# Fitting a nanobody to an iron-sulfur cluster assembly accessory protein

This site on an alphaproteobacterial iron-sulfur cluster assembly accessory protein poses a mixed chemical problem. Acidic side chains lie among basic ones, next to exposed backbone and a few hydrophobic groups. A binder must pair charges, satisfy polar groups and cover greasy surface all at once.

Target sequence: MQVESVTLSDSAVRRISRILSKEPEGTSLRVSVEGGGCSGFQYKYDLVREAPADEDLVLASGEAKVLIDSISLQYLEGSQIDFVDDLMGQSFQIRNPNATASCGCGTSFSI

Starting nanobody: DVQLVESGGGLVQPGGSLRLSCAASESIDSKYPSAWYRQGPGEQRELVAVIFRRGSTDYADSVKGRFTISRDNAKNMVYLLMSNLRPEDTAVYYCNRGLNSPWGQGTQVTVSS

Co-folded model of the target and the binder:
């Protein structure tokens, strides 16, 4: 069990692997933070075909590959990236121990 | 690796203003955030301002409303405009993309009456 910066749940690994299987080789999922949203910060997800920068955190599990830049990482430290598939739809959920509040939609947080 | 060099610090009276500059060795890429940090005497380095990947910003509470981070990709520059400076803003200021990047020498800001 990782006590490190960021982890992926089993469901996130499976979903990211499926997403990336439909993309050209070398594609990764970039997870980043932006200001704004209903709680002050937002999570963003991008499919990218760039080599990781030296400062990127690289999460690799099975076929899943996730990149997080080191400044976004400061806001995400200790988080788990999860994937939820329920009646309202499919979404990534970030379980962030640094968040003091989150929007009901799960895409926004405060610290 | 991006090499970052800070400048623009100096001695200023309380209430004064300064603009810090951060020159980058290669073009500023909107894929990556940039930030300003500071380290006061006997203190640990703290995050002061961030400009994120897509251009949104965040500020430490202690500087919110007084400091503005910006970037100019054409000039390979990141800026910190500091207004209404206080003695507690005295520190060495560093620009960086995060803790894994090499730190520069920083630029000293001293706010003293």
């Amino acid at each position: 069990m990782q006590v490190e910066s960021v982890t992926l749940s089993d469901s996130a690994v499976r979903r990211i692997s499926r997403i990336l299987s439909k993309e050209p080789e070398g594609t990764s999922l970039r997870v980043s933070v932006e200001g704004g949203g209903c709680s002050g910060f937002q999570y963003k997800y991008d499919l990218v075909r760039e080599a990781p920068a030296d400062e990127d955190l690289v999460l690799a599990s099975g076929e899943a590959k996730v990149l997080i830049d080191s400044i976004s990482l400061q806001y995400l430290e200790g988080s788990q990236i999860d994937f939820v598939d329920d009646l309202m739809g499919q979404s990534f959920q970030i379980r962030n121990p640094n968040a003091t509040a989150s929007c009901g939609c799960g895409t926004s947080f405060s610290i | 690796d991006v090499q970052l060099v800070e400048s623009g610090g100096g001695l200023v009276q309380p209430g004064g203003s300064l603009r810090l500059s951060c020159a980058a060795s290669e073009s500023i890429d909107s894929k990556y955030p940039s930030a300003w940090y500071r380290q006061g005497p006997g203190e640990q380095r703290e995050l002061v301002a961030v400009i994120f990947r897509r251009g949104s910003t965040d500020y430490a509470d202690s500087v919110k409303g007084r400091f503005t981070i910006s970037r100019d990709n054409a000039k390979n520059m990141v800026y910190l405009l500091m207004s209404n400076l206080r003695p507690e803003d005295t520190a060495v200021y560093y620009c960086n993309r995060g803790l894994n990047s090499p730190w520069g020498q920083g630029t000293q800001v001293t706010v003293s009456s």

All structures and binding outcomes here come from computation, not experiment. Residues are numbered sequentially along each chain, not by an antibody scheme. Substitutions are always in the binder, and each mutant is built on and compared with the running best, initially the starting nanobody.

## CDR2 and the neighbouring loops

The first mutant is G55N+S56R. In CDR2, G55 grazes target E34, while S56 hydrogen-bonds to E34 and the backbone of target G35. The pair is predicted to diminish binding greatly, and no reliable pose emerges. Arginine might seem to suit a glutamate, but it is probably too long to replace serine's close hydrogen bonds.

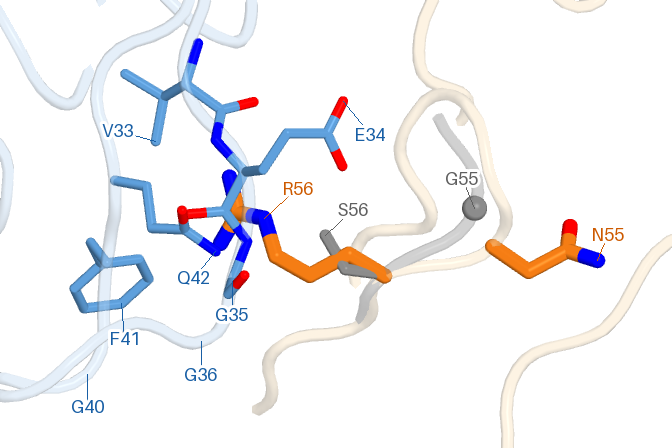
G55N+S56R overlaid on the earlier pose near target E34 and G35, with old side chains gray, new ones orange and target residues blue. These views use one predicted model apiece and draw its polar contacts as dashes; a bond that most other predictions lack is treated as absent in the text.

Y32P+F52I replaces two aromatics. Y32 in CDR1 hydrogen-bonds to target R30 and lies against A53 and D69; F52 in CDR2 covers target V33, E34, G35, F41 and Y75. Predicted affinity is far lower, with no dependable placement. Neither replacement is likely to cover as much surface as the ring it displaces.

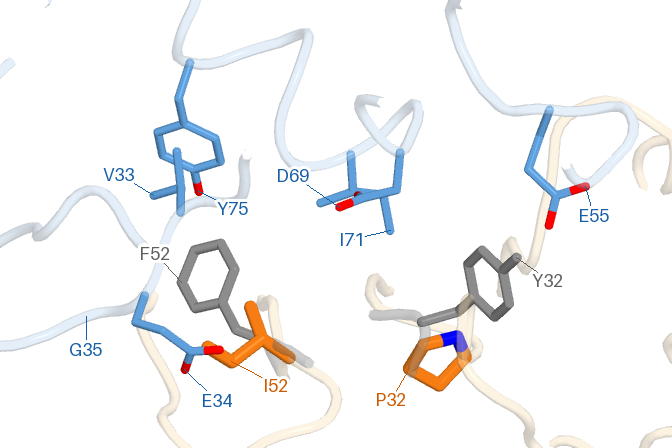
Y32P+F52I overlaid on the earlier pose near target V33, D69 and Y75.

In P33L+R54K, the CDR1 proline rests on target D69 and I71, and the CDR2 arginine lies along target E34 and K44 and forms a salt bridge with D46. This mutant is predicted to bind much worse, and its pose is uncertain. Lysine keeps the charge, so arginine's shape or proline's rigidity may matter.

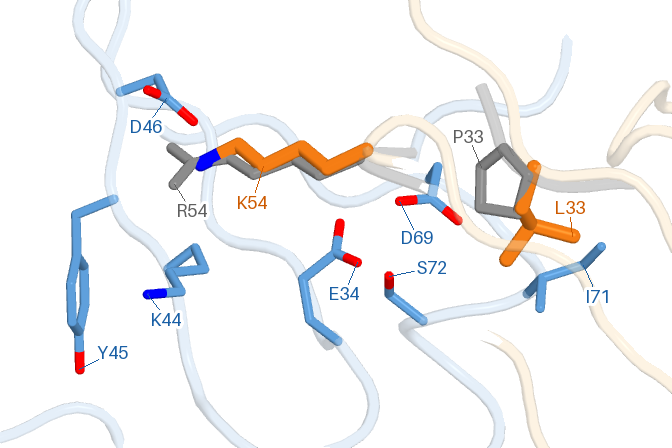
P33L+R54K overlaid on the earlier pose near target D46 and I71.

Y32E+S56R+G98H alters the tyrosine on target R30, the serine on target E34, and a CDR3 glycine that skims target S70, I71 and Q74. It is expected to be a far weaker binder, with no convincing pose. Although glutamate could pair with target R30, it would also face acidic D69.

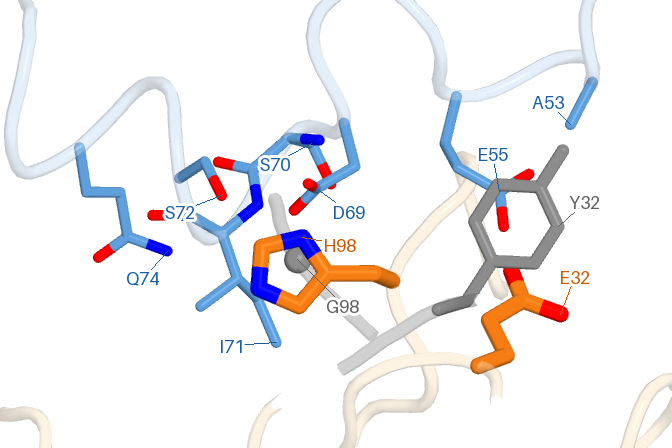
Y32E and G98H overlaid on the earlier pose near target D69, S70 and I71.

R54Q+R97Q+G98L changes that glycine, the arginine paired with target D46, and R97 in CDR3, whose backbone hydrogen-bonds to target S70. The set is predicted to impair binding severely and yields no trustworthy complex. Removing two positive charges plausibly hurts against so acidic a surface.

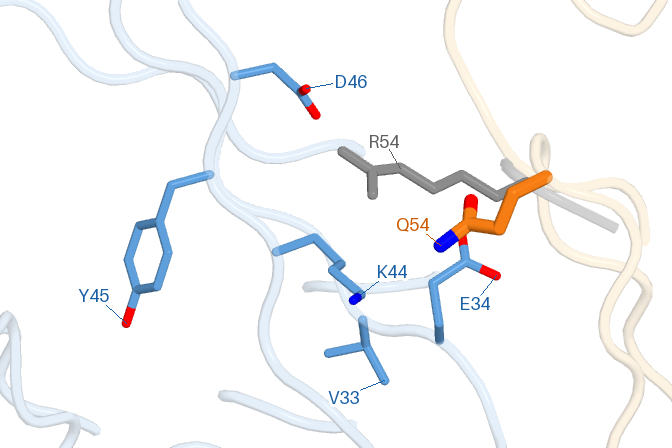
R54Q overlaid on the earlier pose near target E34, K44 and D46.

Y32H+S56H+G98E revisits the residues beside target R30, E34 and S70. Predicted affinity is again much lower, and the binder cannot be placed with confidence. Histidine may be too short at 32 and too bulky at 56, though the three effects cannot be separated.

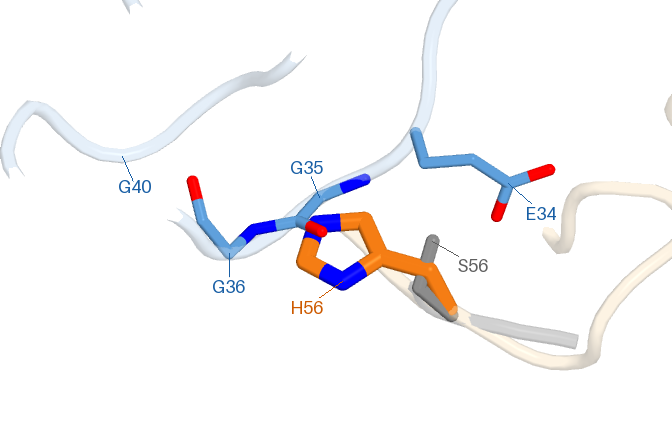
S56H overlaid on the earlier pose near target E34 and G35.

## CDR1, CDR3 and the helical patch

Y32D+L99G replaces the tyrosine on target R30 and a CDR3 leucine that only brushes target S70. The mutant is predicted to bind worse. D32 makes no lasting contact, G99 grazes target E55 and S70, and binder R53 loses its salt bridge with target D46. The tyrosine may help seat the neighbouring loop.

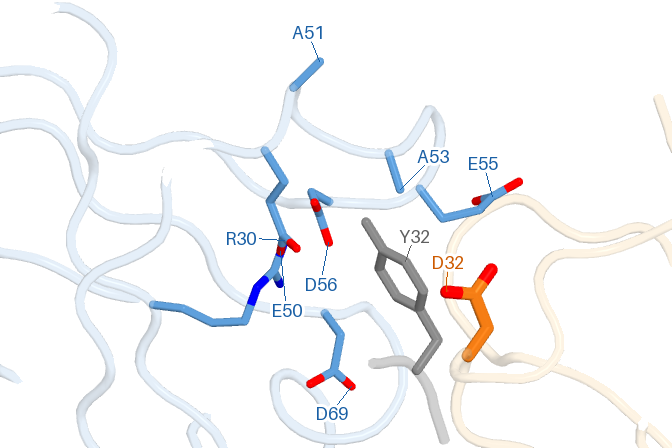
Y32D near target R30, A53 and D69.

S34Y+N96I changes a CDR1 and a CDR3 residue, each at the fringe of target I71. The pair is predicted to improve binding and becomes the running best. Both new side chains still hardly reach I71, but binder L99 now lies against target S70 and I71 and hydrogen-bonds to S70 through its backbone. Binder Y37 loses a hydrogen bond to target Q74. The benefit may be indirect, with the larger residues supporting CDR3.

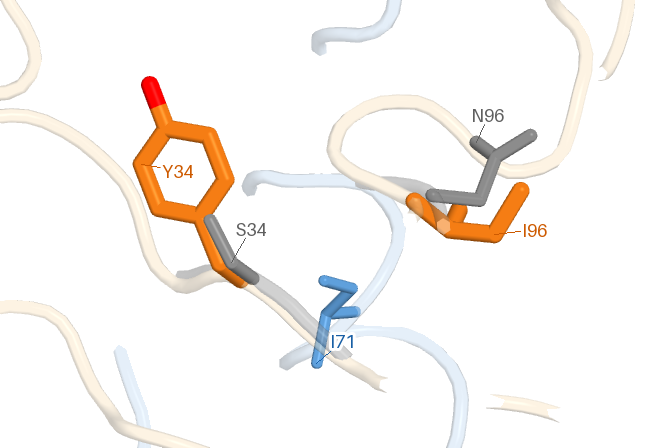
S34Y+N96I near target I71.

Next comes Y32F+R97T. In the running best, Y32 hydrogen-bonds to target R30 and D56, and R97 forms a salt bridge with target E55. Predicted affinity is far lower. F32 holds no stable contact, T97 merely skims target E55 and I71, and binder L99 leaves I71. The missing hydroxyl, the missing charge or both could be responsible.

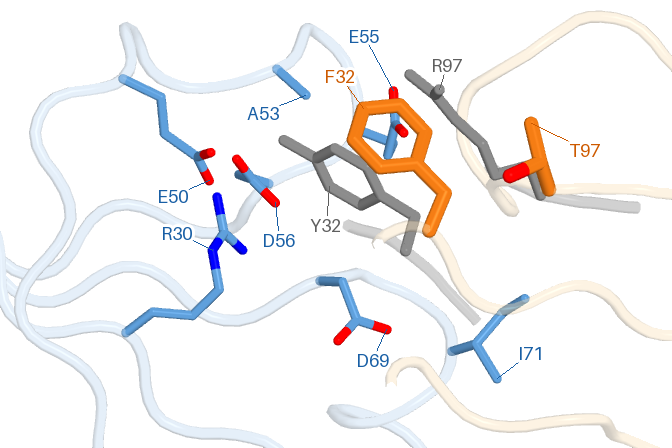
Y32F+R97T near target R30, E55 and D56.

F52W+R53M+G98A alters the ring on target F41 and Y75, the CDR2 arginine touching target R30 and paired with D46, and the glycine near target E55. It is predicted to diminish binding sharply, leaving no credible pose. Methionine removes a repulsion with target R30 but also the salt bridge, and tryptophan may overfill its space.

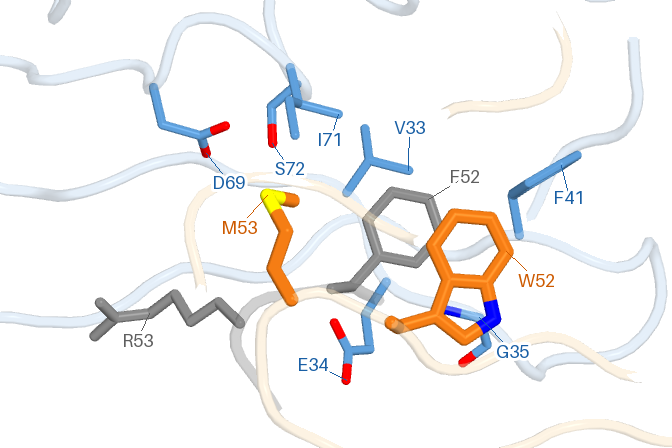
F52W and R53M near target V33, G35 and F41.

In K31R+G98S+L99E, the CDR1 lysine is just within reach of target E50, the glycine skims target E55, and the leucine covers target S70, I71 and Q74. This is expected to be a weaker binder. Yet R31 gains a salt bridge with target E50, S98 meets target E55, and E99 and binder Y37 hydrogen-bond to target Q74. E99 gives up leucine's hold on target S70 and I71, which may outweigh those gains.

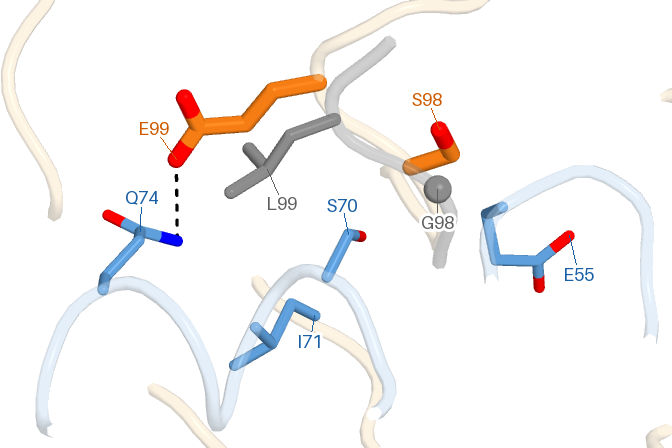
G98S and L99E near target E55, I71 and Q74.

P33R+Y34S replaces the proline on target D69 and I71 and restores the original serine at the edge of I71. It is predicted to bind far worse. The nanobody adopts a different pose, with R33 reaching target E23, D46 and L47, and S34 making no regular contact. The compact proline site probably cannot house arginine.

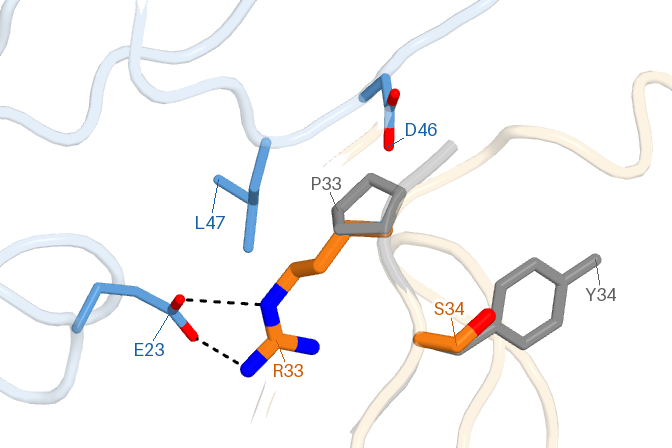
P33R+Y34S near target E23, D46 and L47, with the old binder overlaid on the new pose.

## The aromatic patch and the acidic rim

F52Y+R54Y+D58R changes three CDR2 residues: the ring on target F41 and Y75, the arginine paired with target D46, and an aspartate that touches F41 and hydrogen-bonds to Y75. Predicted affinity is much lower, with no reliable pose. Tyrosine cannot keep the salt bridge at 54, and the other two changes may crowd the aromatic patch.

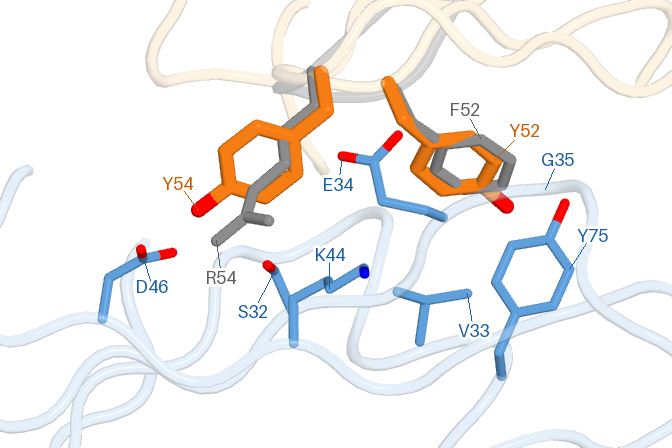
F52Y and R54Y overlaid on the earlier pose near target G35, D46 and Y75.

K31R+D58N+G98S changes the lysine near target E50, the aspartate on target F41 and Y75, and the glycine near target E55. It is predicted to boost binding and becomes the running best. R31 forms a salt bridge with target E50, S98 rests on target E55, and binder N100 hydrogen-bonds to that glutamate's backbone. N58 keeps target F41 but loses the bond to Y75. K31R and G98S also appeared alongside L99E, so the different outcome suggests value in keeping L99, neutralizing position 58, or both.

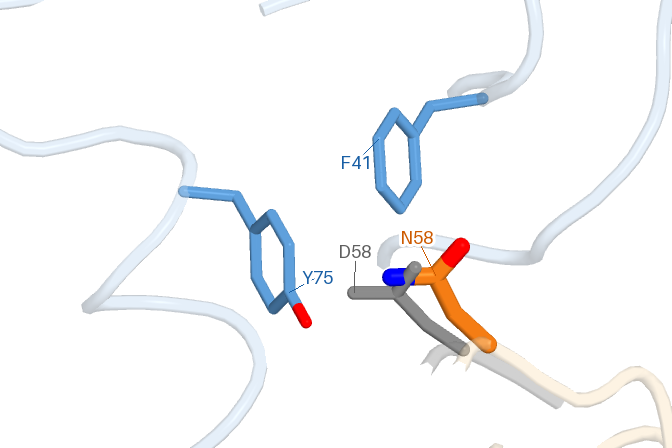
D58N near target F41 and Y75.

Y32T+G55A+N58L replaces the tyrosine bridging target R30 and D56, the glycine near target E34, and the asparagine on target F41. The mutant is predicted to impair binding. L58 covers target F41 and Y75 and A55 still grazes E34, but T32 only brushes target E55. Binder F52 trades target F41 for I71, and binder R53 loses target D46. Added hydrophobic contact apparently fails to offset these losses.

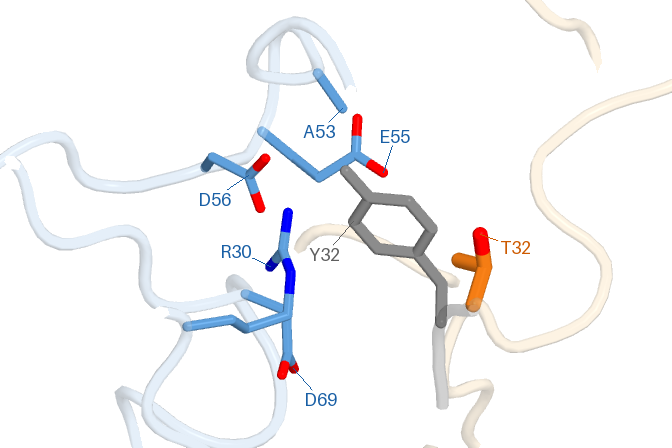
Y32T near target R30, E55 and D56.

S56Y+L99Y puts rings in place of the serine bonded to target E34 and G35 and the leucine on target I71. It is expected to be a much weaker binder. The pose shifts: Y56 sits on target G35 and G36 without serine's hydrogen bonds, and Y99 moves to target R30 and D69. Binder R31 and Y32 lose their bonds to target E50 and R30, respectively. The extra bulk probably displaces the loops.

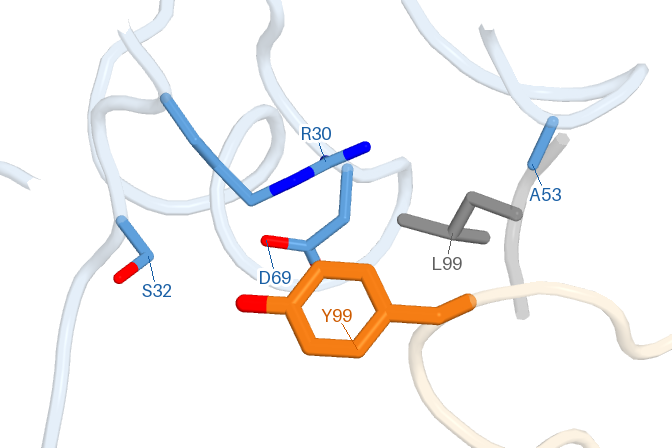
L99Y near target R30 and D69, with the old binder overlaid on the new pose.

F52R+R54K changes the ring on target F41 and Y75 and the arginine paired with target D46. Predicted affinity is far lower, and no pose is convincing. Despite target E34 nearby, a charge at 52 probably suits this largely nonpolar patch poorly.

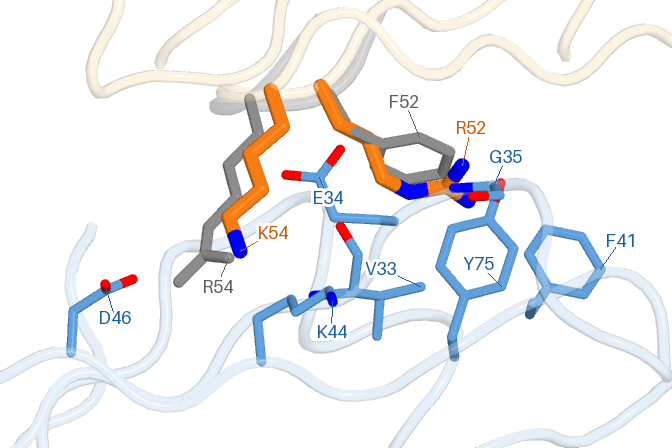
F52R+R54K overlaid on the earlier pose near target F41, D46 and Y75.

R31N+R54H+R97Y removes the arginines paired with target E50, D46 and E55, respectively. It is predicted to bind much worse. N31 and H54 hydrogen-bond to the same partners and Y97 lies against target E55, but all three salt bridges are gone. Neutral contacts seem a poor replacement for charge pairing here.

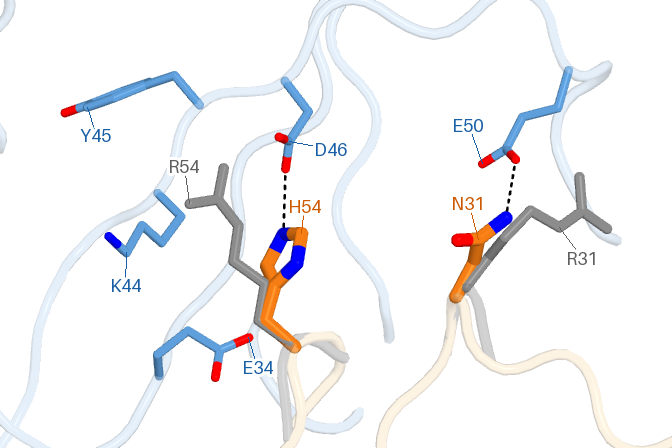
R31N and R54H near target E50 and D46.

Y32G+R97Y replaces the tyrosine on target R30 and D56 and the arginine on target E55. The pair is predicted to diminish binding greatly. G32 has no persistent contact, Y97 makes only glancing ones, and binder R31 and R53 lose their salt bridges too. The spreading losses suggest that these contacts support one another.

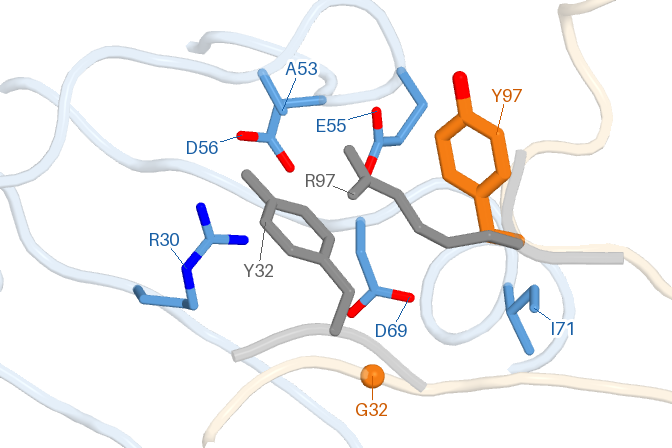
Y32G+R97Y near target R30, E55 and D56.

## What this target wants

The best design overall carries K31R+S34Y+D58N+N96I+G98S. It is predicted to bind far better than the starting nanobody, although its modelled interface is only moderately confident.

Final sequence: DVQLVESGGGLVQPGGSLRLSCAASESIDSRYPYAWYRQGPGEQRELVAVIFRRGSTNYADSVKGRFTISRDNAKNMVYLLMSNLRPEDTAVYYCIRSLNSPWGQGTQVTVSS

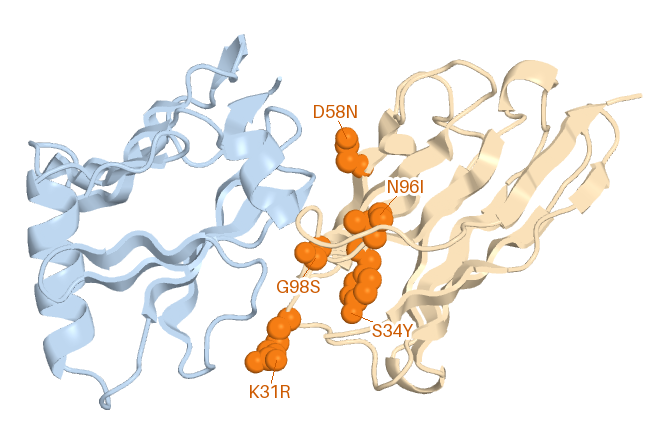
The final complex, with the target pale blue, the binder pale orange and side chains that differ from the start as orange spheres.

Because substitutions always came in groups, preferences at single positions remain inferences. The predictions favor arginines facing the target's acids: binder R31 for target E50, R53 and R54 for target D46, and R97 for target E55. They favor tyrosine at binder position 32, whose ring and hydroxyl engage target R30 and D56, and a small serine at 56 for target E34 and G35.

For nonpolar contact, they favor binder F52 on target F41 and Y75, with binder P33 and L99 around target I71. Binder Y34 and I96 may provide support, while N58 and S98 supply modest polar side chains at the edges.

The predictions argue against neutralizing the arginines, replacing Y32 or F52, enlarging P33 or S56, and putting a charge or a ring at binder position 99. A new hydrogen bond or salt bridge is no sign of higher predicted affinity if established contacts are lost with it.